# Nanobody design against ribosomal protein uL6

A helix glutamate, flanked by isoleucines and close to an exposed strand edge, marks this site on large ribosomal subunit protein uL6. The binder is a 126-residue nanobody. All structures here are computed, and each reported effect comes from a prediction, not a measurement.

Target sequence: MSRIGKKPIAIPEGVDVKLDGTVLTVKGPKGTLTRTLHEEVIVKVEGNEINVERPSDHKLHRALHGTTRSIIANMVEGVTNGFSKTLELVGVGYRATKSGSNLTLNVGYSHPVEITPEQGIEFEVPAQTQIIVKGIDKERVGQIASEIRAVRRPEPYKGKGIRYQGERVRRKEGKTGKK

Starting nanobody: QVQLVESGGGLVQAGDSLRLSCAASGRTFSRYQMGWFRQALGKEREFVAVINLSTGKTYYTDSVKGRFTISRDNAKNTVYLQMNSLKPEDTAVYYCARRNGRIQLASGVDHLFDYWGQGTQVTVSS

Co-folded model of the target and the binder:
Amino acid sequence: MSRIGKKPIAIPEGVDVKLDGTVLTVKGPKGTLTRTLHEEVIVKVEGNEINVERPSDHKLHRALHGTTRSIIANMVEGVTNGFSKTLELVGVGYRATKSGSNLTLNVGYSHPVEITPEQGIEFEVPAQTQIIVKGIDKERVGQIASEIRAVRRPEPYKGKGIRYQGERVRRKEGKTGKK
Amino acid sequence: QVQLVESGGGLVQAGDSLRLSCAASGRTFSRYQMGWFRQALGKEREFVAVINLSTGKTYYTDSVKGRFTISRDNAKNTVYLQMNSLKPEDTAVYYCARRNGRIQLASGVDHLFDYWGQGTQVTVSS
Repeated sequence: MSRIGKKPIAIPEGVDVKLDGTVLTVKGPKGTLTRTLHEEVIVKVEGNEINVERPSDHKLHRALHGTTRSIIANMVEGVTNGFSKTLELVGVGYRATKSGSNLTLNVGYSHPVEITPEQGIEFEVPAQTQIIVKGIDKERVGQIASEIRAVRRPEPYKGKGIRYQGERVRRKEGKTGKK
Repeated sequence: QVQLVESGGGLVQAGDSLRLSCAASGRTFSRYQMGWFRQALGKEREFVAVINLSTGKTYYTDSVKGRFTISRDNAKNTVYLQMNSLKPEDTAVYYCARRNGRIQLASGVDHLFDYWGQGTQVTVSS
């Protein structure tokens, strides 16, 4: 791994990048993200590219370099195209609906679970068995999707619950209790 | 790291009021929700009310709407439940709870709450 990095991060047309000390602001068509970067990682905004460099090949600096590059790349992608995460509901009677901006889940509890979106997060329900979580901050989209899945995690016997699209749910053999 | 301590429970007569308090220790983030659940003898624990600590937005179970008010004092890290026009069916142990997640619930499911108080008994005699 080279200290000068391998590949710069391209700044697409319509995206503005400002670095003030360690504070990086990325503004694009879908919004603006601001992040404080680690002080030991060297970030340079040159022309239409962002370069991330590390001061040494020490293990800590290699980890910080990779993490910082990923954060910046995700900021650029997020303000440009956005991020989404798709969830699926499995089980008879399990369904999602949308009421205004709110997400309503009927997943086997005695009452529906209603979820309001936080700022910068949007829900889509293209089918009653499918939820799309959208936003410009990849980490927030992932956290929200993970929490929606946690409302009713896939159970190991019939696979009923909320799962990520394409998630393989491991099945257990029948219940052999320690009775 | 986070402790929730309820107070204000007791024995009252139907029609009386009580105010429950829940003092939270530890760091508070504006996106957190705090709420109240209750459990009557022989019944499952049920959602009562929840408040978003940042926006102050509140939600209630149907049986307490118009009688109970949840509120917050962020400077004191404290959430209150004002219980008016109490009925014998409000008799329960009342639990304070907090969730640290990012989703904002308009109703409560107890396994989505991360921290719980020890509970305070409210008894409403007829």

Numbering is sequential along each chain, not by an antibody scheme. That glutamate is target Glu147, and the starting binder meets it through CDR3, which also pairs backbone to backbone with target Glu114 and Thr116. Swaps always refer to the binder and are made on the running best.

## 1. I103V

Binder Ile103 packs against target Ile115, Ile144 and Glu147, and its backbone hydrogen-bonds to Glu147. The predicted effect of I103V on binding is null, so isoleucine stays. Valine keeps the same contacts, suggesting that one carbon fewer is tolerated here.

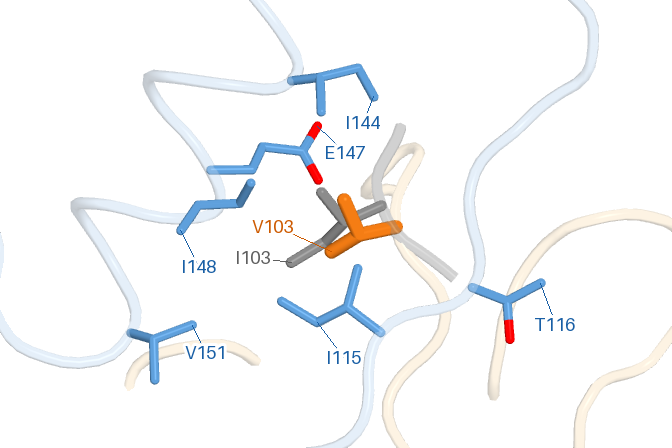
I103V near target Ile115, Ile144 and Glu147, with the old side chain gray, the new one orange and target residues blue. Here and below, any dashes link polar atoms that lie close in one sampled model; the text follows the consensus of the predictions, so the two can differ.

## 2. Y59G

Binder Tyr59, in CDR2, only grazes target Thr116. Bottom line on Y59G: improved predicted binding, and the mutant becomes the running best. Glycine makes no lasting contact, but binder Gln104 now packs on Thr116 and Ser107 hydrogen-bonds to the backbone of target Glu114. Removing the ring may let CDR3 settle against the strand.

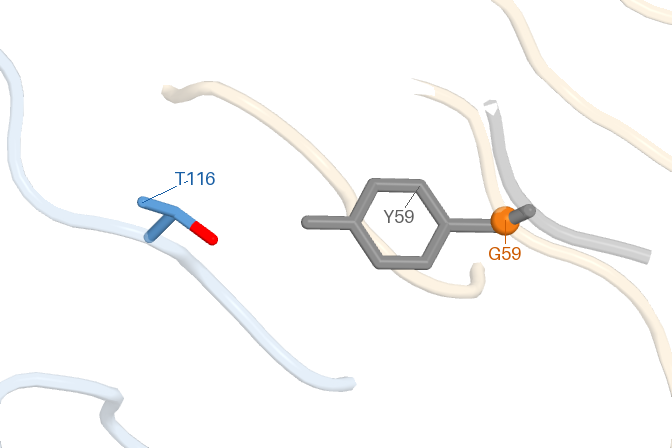
Y59G beside target Thr116.

## 3. G108S

The backbone of binder Gly108 hydrogen-bonds to target His111. G108S is likely beneficial for binding and is carried forward. Serine merely brushes target Pro112. Binder Leu112 gains packing on target Val113, while binder Ser107 and His111 lose hydrogen bonds to the backbones of target Pro112 and Val151, respectively. The loop may be trading polar contacts for a better hydrophobic fit.

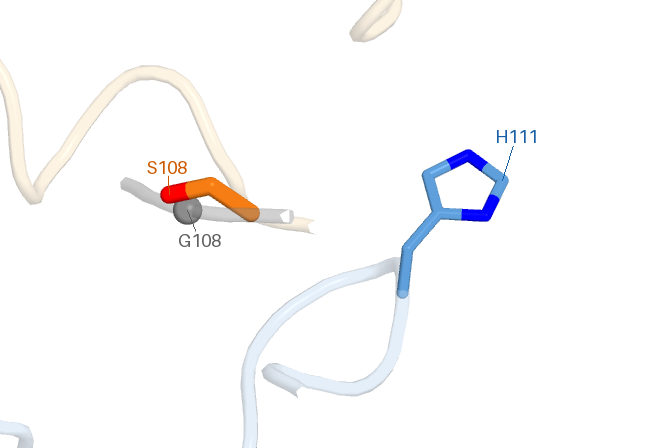
G108S beside target His111.

## 4. G59Y

Binder Gly59 has no lasting target contact. The computed effect of restoring tyrosine is strongly unfavorable, so glycine stays. Tyr59 hydrogen-bonds to target Thr116, but binder Val109 comes away from target Val113. The ring seems to cost more in CDR3 fit than its bond repays.

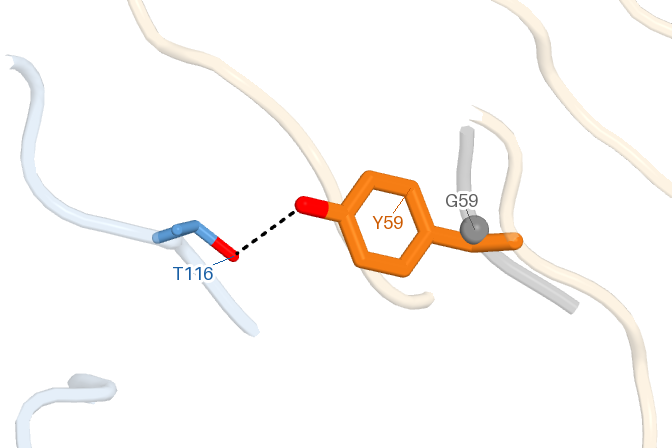
G59Y beside target Thr116.

## 5. L105I

Binder Leu105 lightly touches target Val113, Glu114 and Ile115. Bottom line on L105I: much poorer predicted binding, and leucine is kept. Isoleucine grazes only Glu114. So small a contact change hardly explains the loss, though branching next to the backbone could disturb the loop's shape.

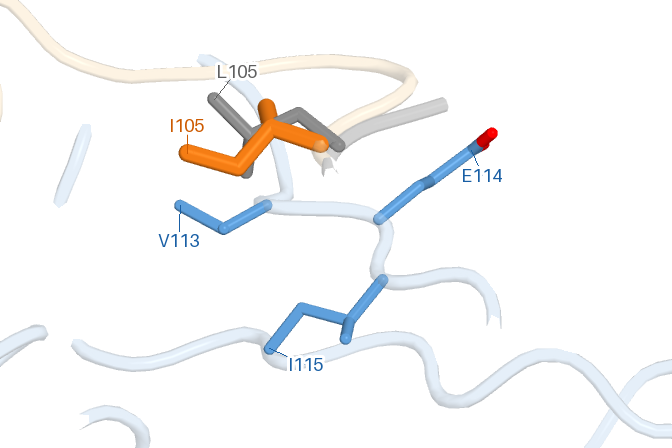
L105I near target Val113, Glu114 and Ile115.

## 6. L105I and A106F

Binder Leu105 skims the target strand, while Ala106 packs on target Glu114 and pairs with its backbone. The double swap is likely very detrimental to binding and is dropped.

Ile105 still skims the strand, and Phe106 keeps the backbone bond but not the packing. Binder Gln104 loses its packing on target Thr116, Ser107 its backbone pairing with Glu114, and Val109 its packing on target His111. Binder Ser107 and His111 gain bonds to the target backbone elsewhere. CDR3 appears to shift, and this mutant cannot apportion the cost between the swaps.

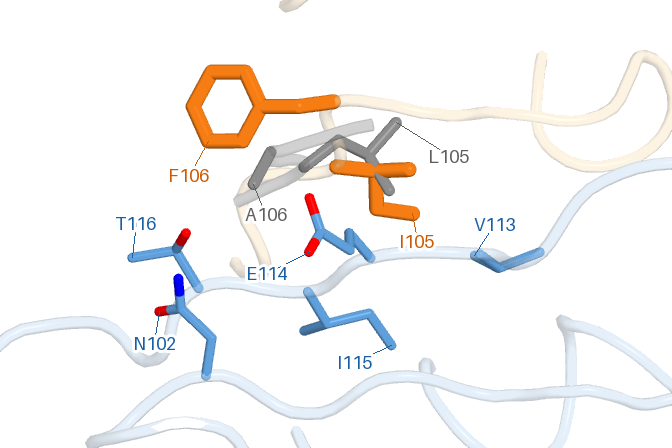
L105I and A106F along target Val113, Glu114, Ile115 and Thr116.

## 7. V109R

Binder Val109 packs on target Tyr109, His111 and Val113. The modelled effect of V109R on binding is strongly unfavorable, so valine remains. Arginine keeps Tyr109 and Val113 but loses His111 and forms no salt bridge. This largely nonpolar patch probably suits a compact, uncharged side chain.

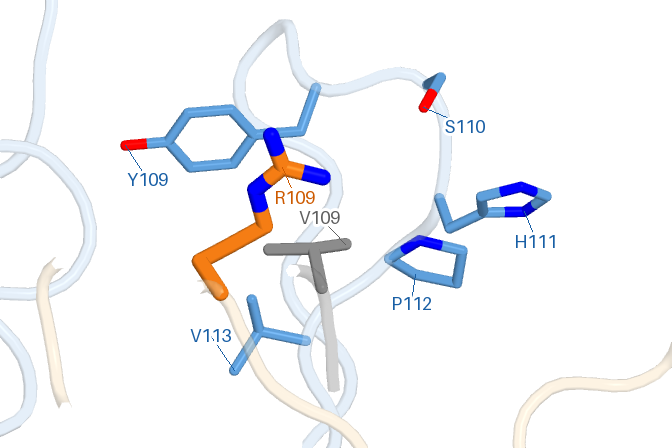
V109R near target Tyr109, His111 and Val113.

## 8. G101S

Binder Gly101 makes only glancing contact with target Glu147. Bottom line on G101S: poorer predicted binding, and the swap is set aside. Serine does add a hydrogen bond to Glu147, but the loop may need glycine's flexibility or small size more.

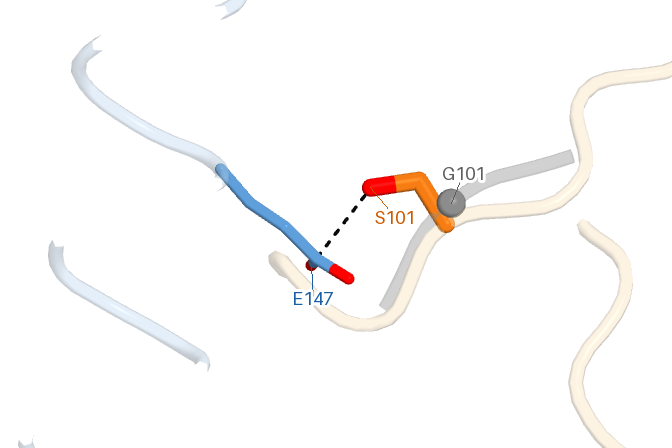
G101S beside target Glu147.

## 9. R102Q and I103L

In the running best, binder Arg102 and Ile103 both hydrogen-bond to target Glu147 through their backbones, and Ile103 packs on Ile115, Ile144 and Glu147. The pair of swaps is likely beneficial for binding, and this mutant becomes the running best.

The backbone bonds persist. Gln102 adds a hydrogen bond to target Arg140, and Leu103 extends its packing to target Ile148. A neutral amide plausibly suits Arg140 better than another positive charge, and leucine may fill the hydrophobic patch more fully. Neither swap is tested alone, so the credit belongs to the pair.

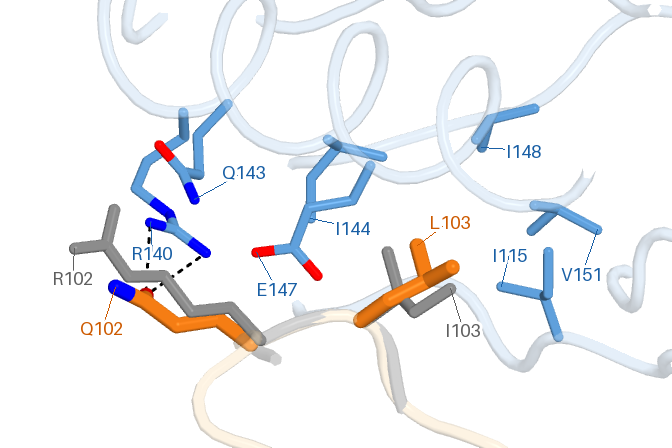
R102Q and I103L near target Ile115, Arg140, Ile144, Glu147 and Ile148.

## 10. A106F

Binder Ala106 packs on target Glu114 and bonds to its backbone. On its own, A106F has a strongly unfavorable predicted effect on binding and is not kept. The backbone bond holds, the ring packs on target Thr116 instead, and binder Ser107 picks up packing on Glu114. The contacts show no clear penalty, but a ring may be too bulky beside the paired backbones.

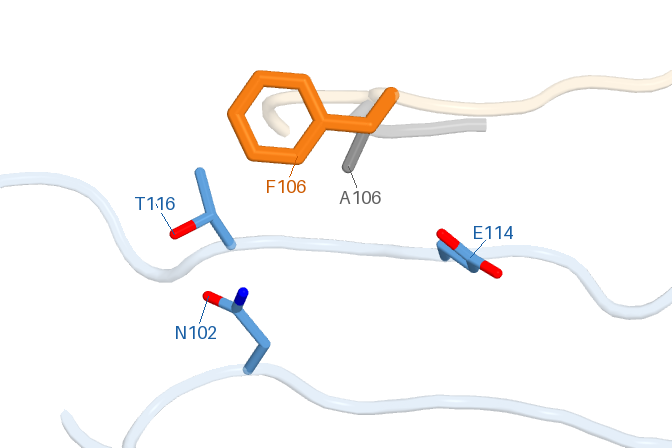
A106F near target Asn102, Glu114 and Thr116.

## 11. A106R

Binder Ala106 again starts with its methyl against target Glu114. Bottom line on A106R: poorer modelled binding, so alanine stays. Arginine keeps alanine's contacts and adds a salt bridge to Glu114, while binder Gln102 gains packing on target Gln143. The charge pair may partly offset the bulk, as the loss is smaller than with phenylalanine.

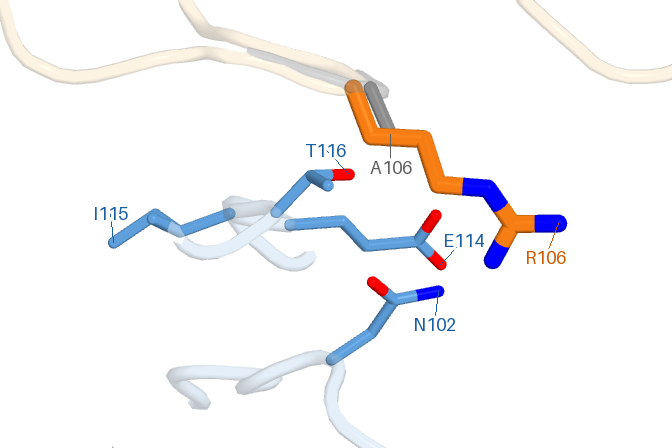
A106R near target Asn102, Glu114 and Thr116.

## 12. A106Y

This swap puts a phenol ring where binder Ala106 meets target Glu114. A106Y is likely very detrimental to binding and is discarded. Both the backbone bond and the packing survive, so contacts do not explain the drop. Together with phenylalanine and arginine, it points to a size limit.

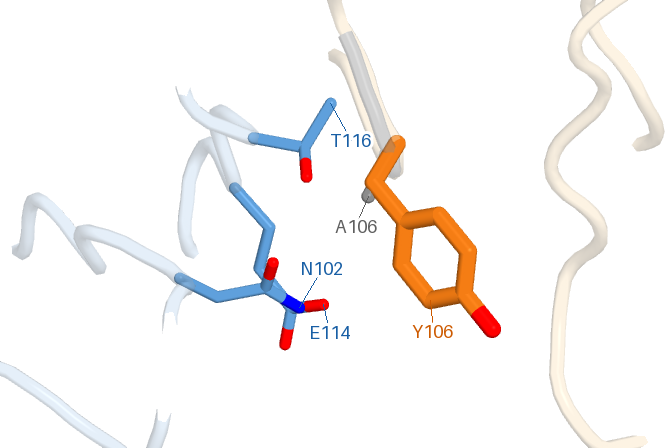
A106Y near target Asn102, Glu114 and Thr116.

## 13. G101S and L103V

Binder Gly101 grazes target Glu147, and Leu103 packs on Ile115, Ile144, Glu147 and Ile148. The computed effect of the two swaps on binding is strongly unfavorable, and neither is kept. Ser101 again bonds to Glu147, while Val103 loses Ile144 and Ile148. Thinner packing may add to serine's cost, although valine matched isoleucine in the starting design and is not isolated here.

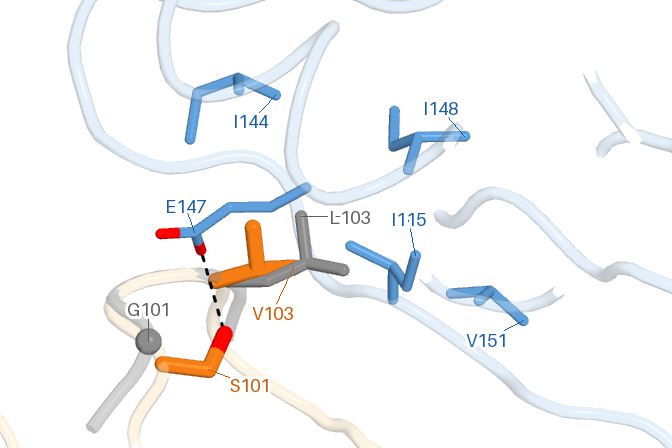
G101S and L103V near target Ile115, Ile144, Glu147 and Ile148.

## 14. G101H

Binder Gly101 sits just within reach of target Glu147. Bottom line on G101H: poorer predicted binding, and glycine is retained. Histidine touches Glu147 just as faintly. With serine also disfavored, the position probably serves the loop's shape.

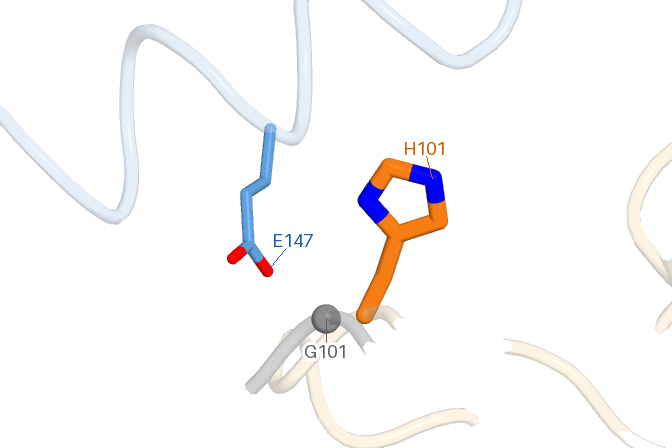
G101H beside target Glu147.

## 15. G59Y and A106F

Binder Gly59 stands clear of the target, while Ala106 packs and pairs with target Glu114. Adding both rings is likely very detrimental to binding, and the running best stands. Tyr59 hydrogen-bonds to Glu114 and Phe106 keeps alanine's contacts, but binder Ser107 loses its backbone pairing with Glu114 and Leu112 leaves target Val113. Each ring is also disfavored alone, consistent with crowding along the strand.

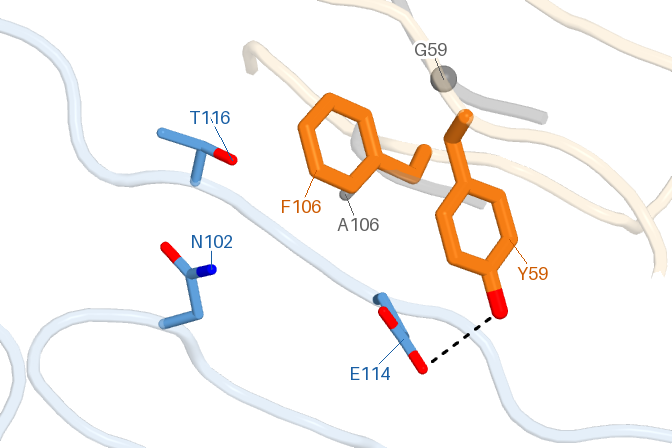
G59Y and A106F near target Asn102, Glu114 and Thr116.

## 16. L105I

Binder Leu105 still brushes target Val113, Glu114 and Ile115, now with Gln102 and Leu103 in place. The predicted effect of L105I on binding is unfavorable, though less so than before, and leucine stays. Isoleucine makes the same faint contacts, but binder Val109 loses target Val113 and binder Leu112 gains target Tyr109. The cost again looks indirect, perhaps through loop shape.

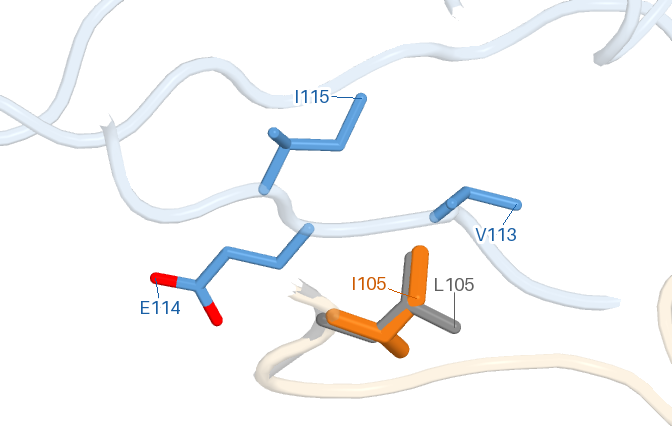
L105I near target Val113, Glu114 and Ile115.

## 17. L112N

Binder Leu112 packs on target Val113 and Val151. Bottom line on L112N: predicted binding is essentially unaffected, and leucine is kept. Asparagine gives up the packing but hydrogen-bonds to the Val151 backbone, and binder Glu44 gains a bond to target Ser110. These polar contacts may balance the loss.

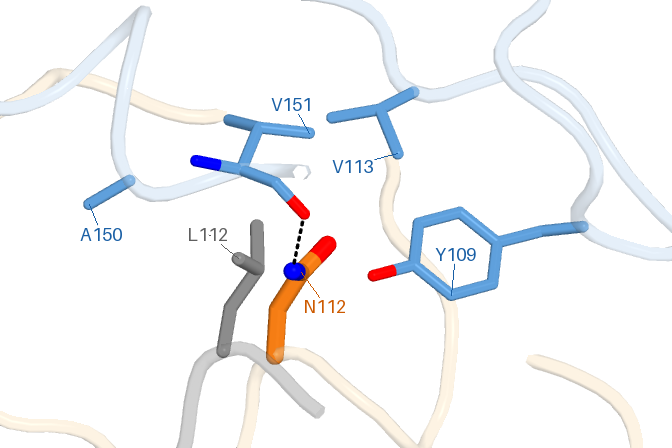
L112N near target Val113, Ala150 and Val151.

## The resulting design

The best design overall is mutant 9, carrying Y59G, R102Q, I103L and G108S. Its modelled interface is confident, and its predicted binding is far better than at the start.

Final sequence: QVQLVESGGGLVQAGDSLRLSCAASGRTFSRYQMGWFRQALGKEREFVAVINLSTGKTGYTDSVKGRFTISRDNAKNTVYLQMNSLKPEDTAVYYCARRNGQLQLASSVDHLFDYWGQGTQVTVSS

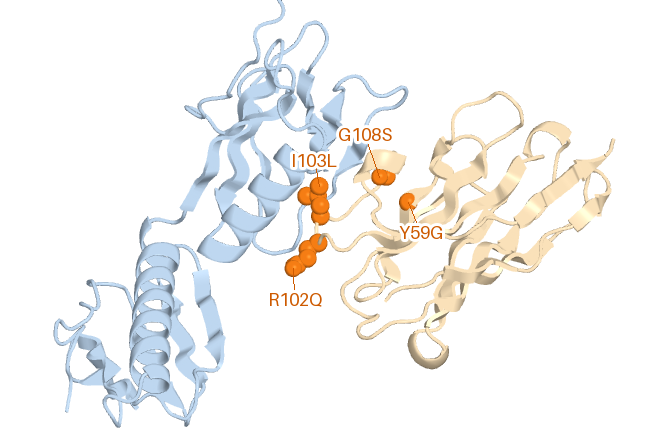
The final complex, with the target pale blue, the binder pale orange and side chains that differ from the start as orange spheres.

## What the target wants

The predictions favor a CDR3 whose backbone grips both helix and strand: binder positions 102 and 103 bond to target Glu147, 104 pairs with Thr116, and 106 and 107 pair with Glu114. Glutamine at 102, facing target Arg140, and leucine at 103, against target Ile115, Ile144 and Ile148, are favored together. Compact valine at 109 suits target Tyr109 and Val113, while 112 accepts leucine or asparagine.

Residues with little direct contact matter too: the models prefer glycine at binder 59 and 101, leucine at 105 and serine at 108. They disfavor tyrosine at 59, serine or histidine at 101, isoleucine at 105, anything bulky in place of Ala106, and arginine at 109. A new hydrogen bond or salt bridge is no guarantee of better predicted binding, especially where it takes a larger side chain to make it.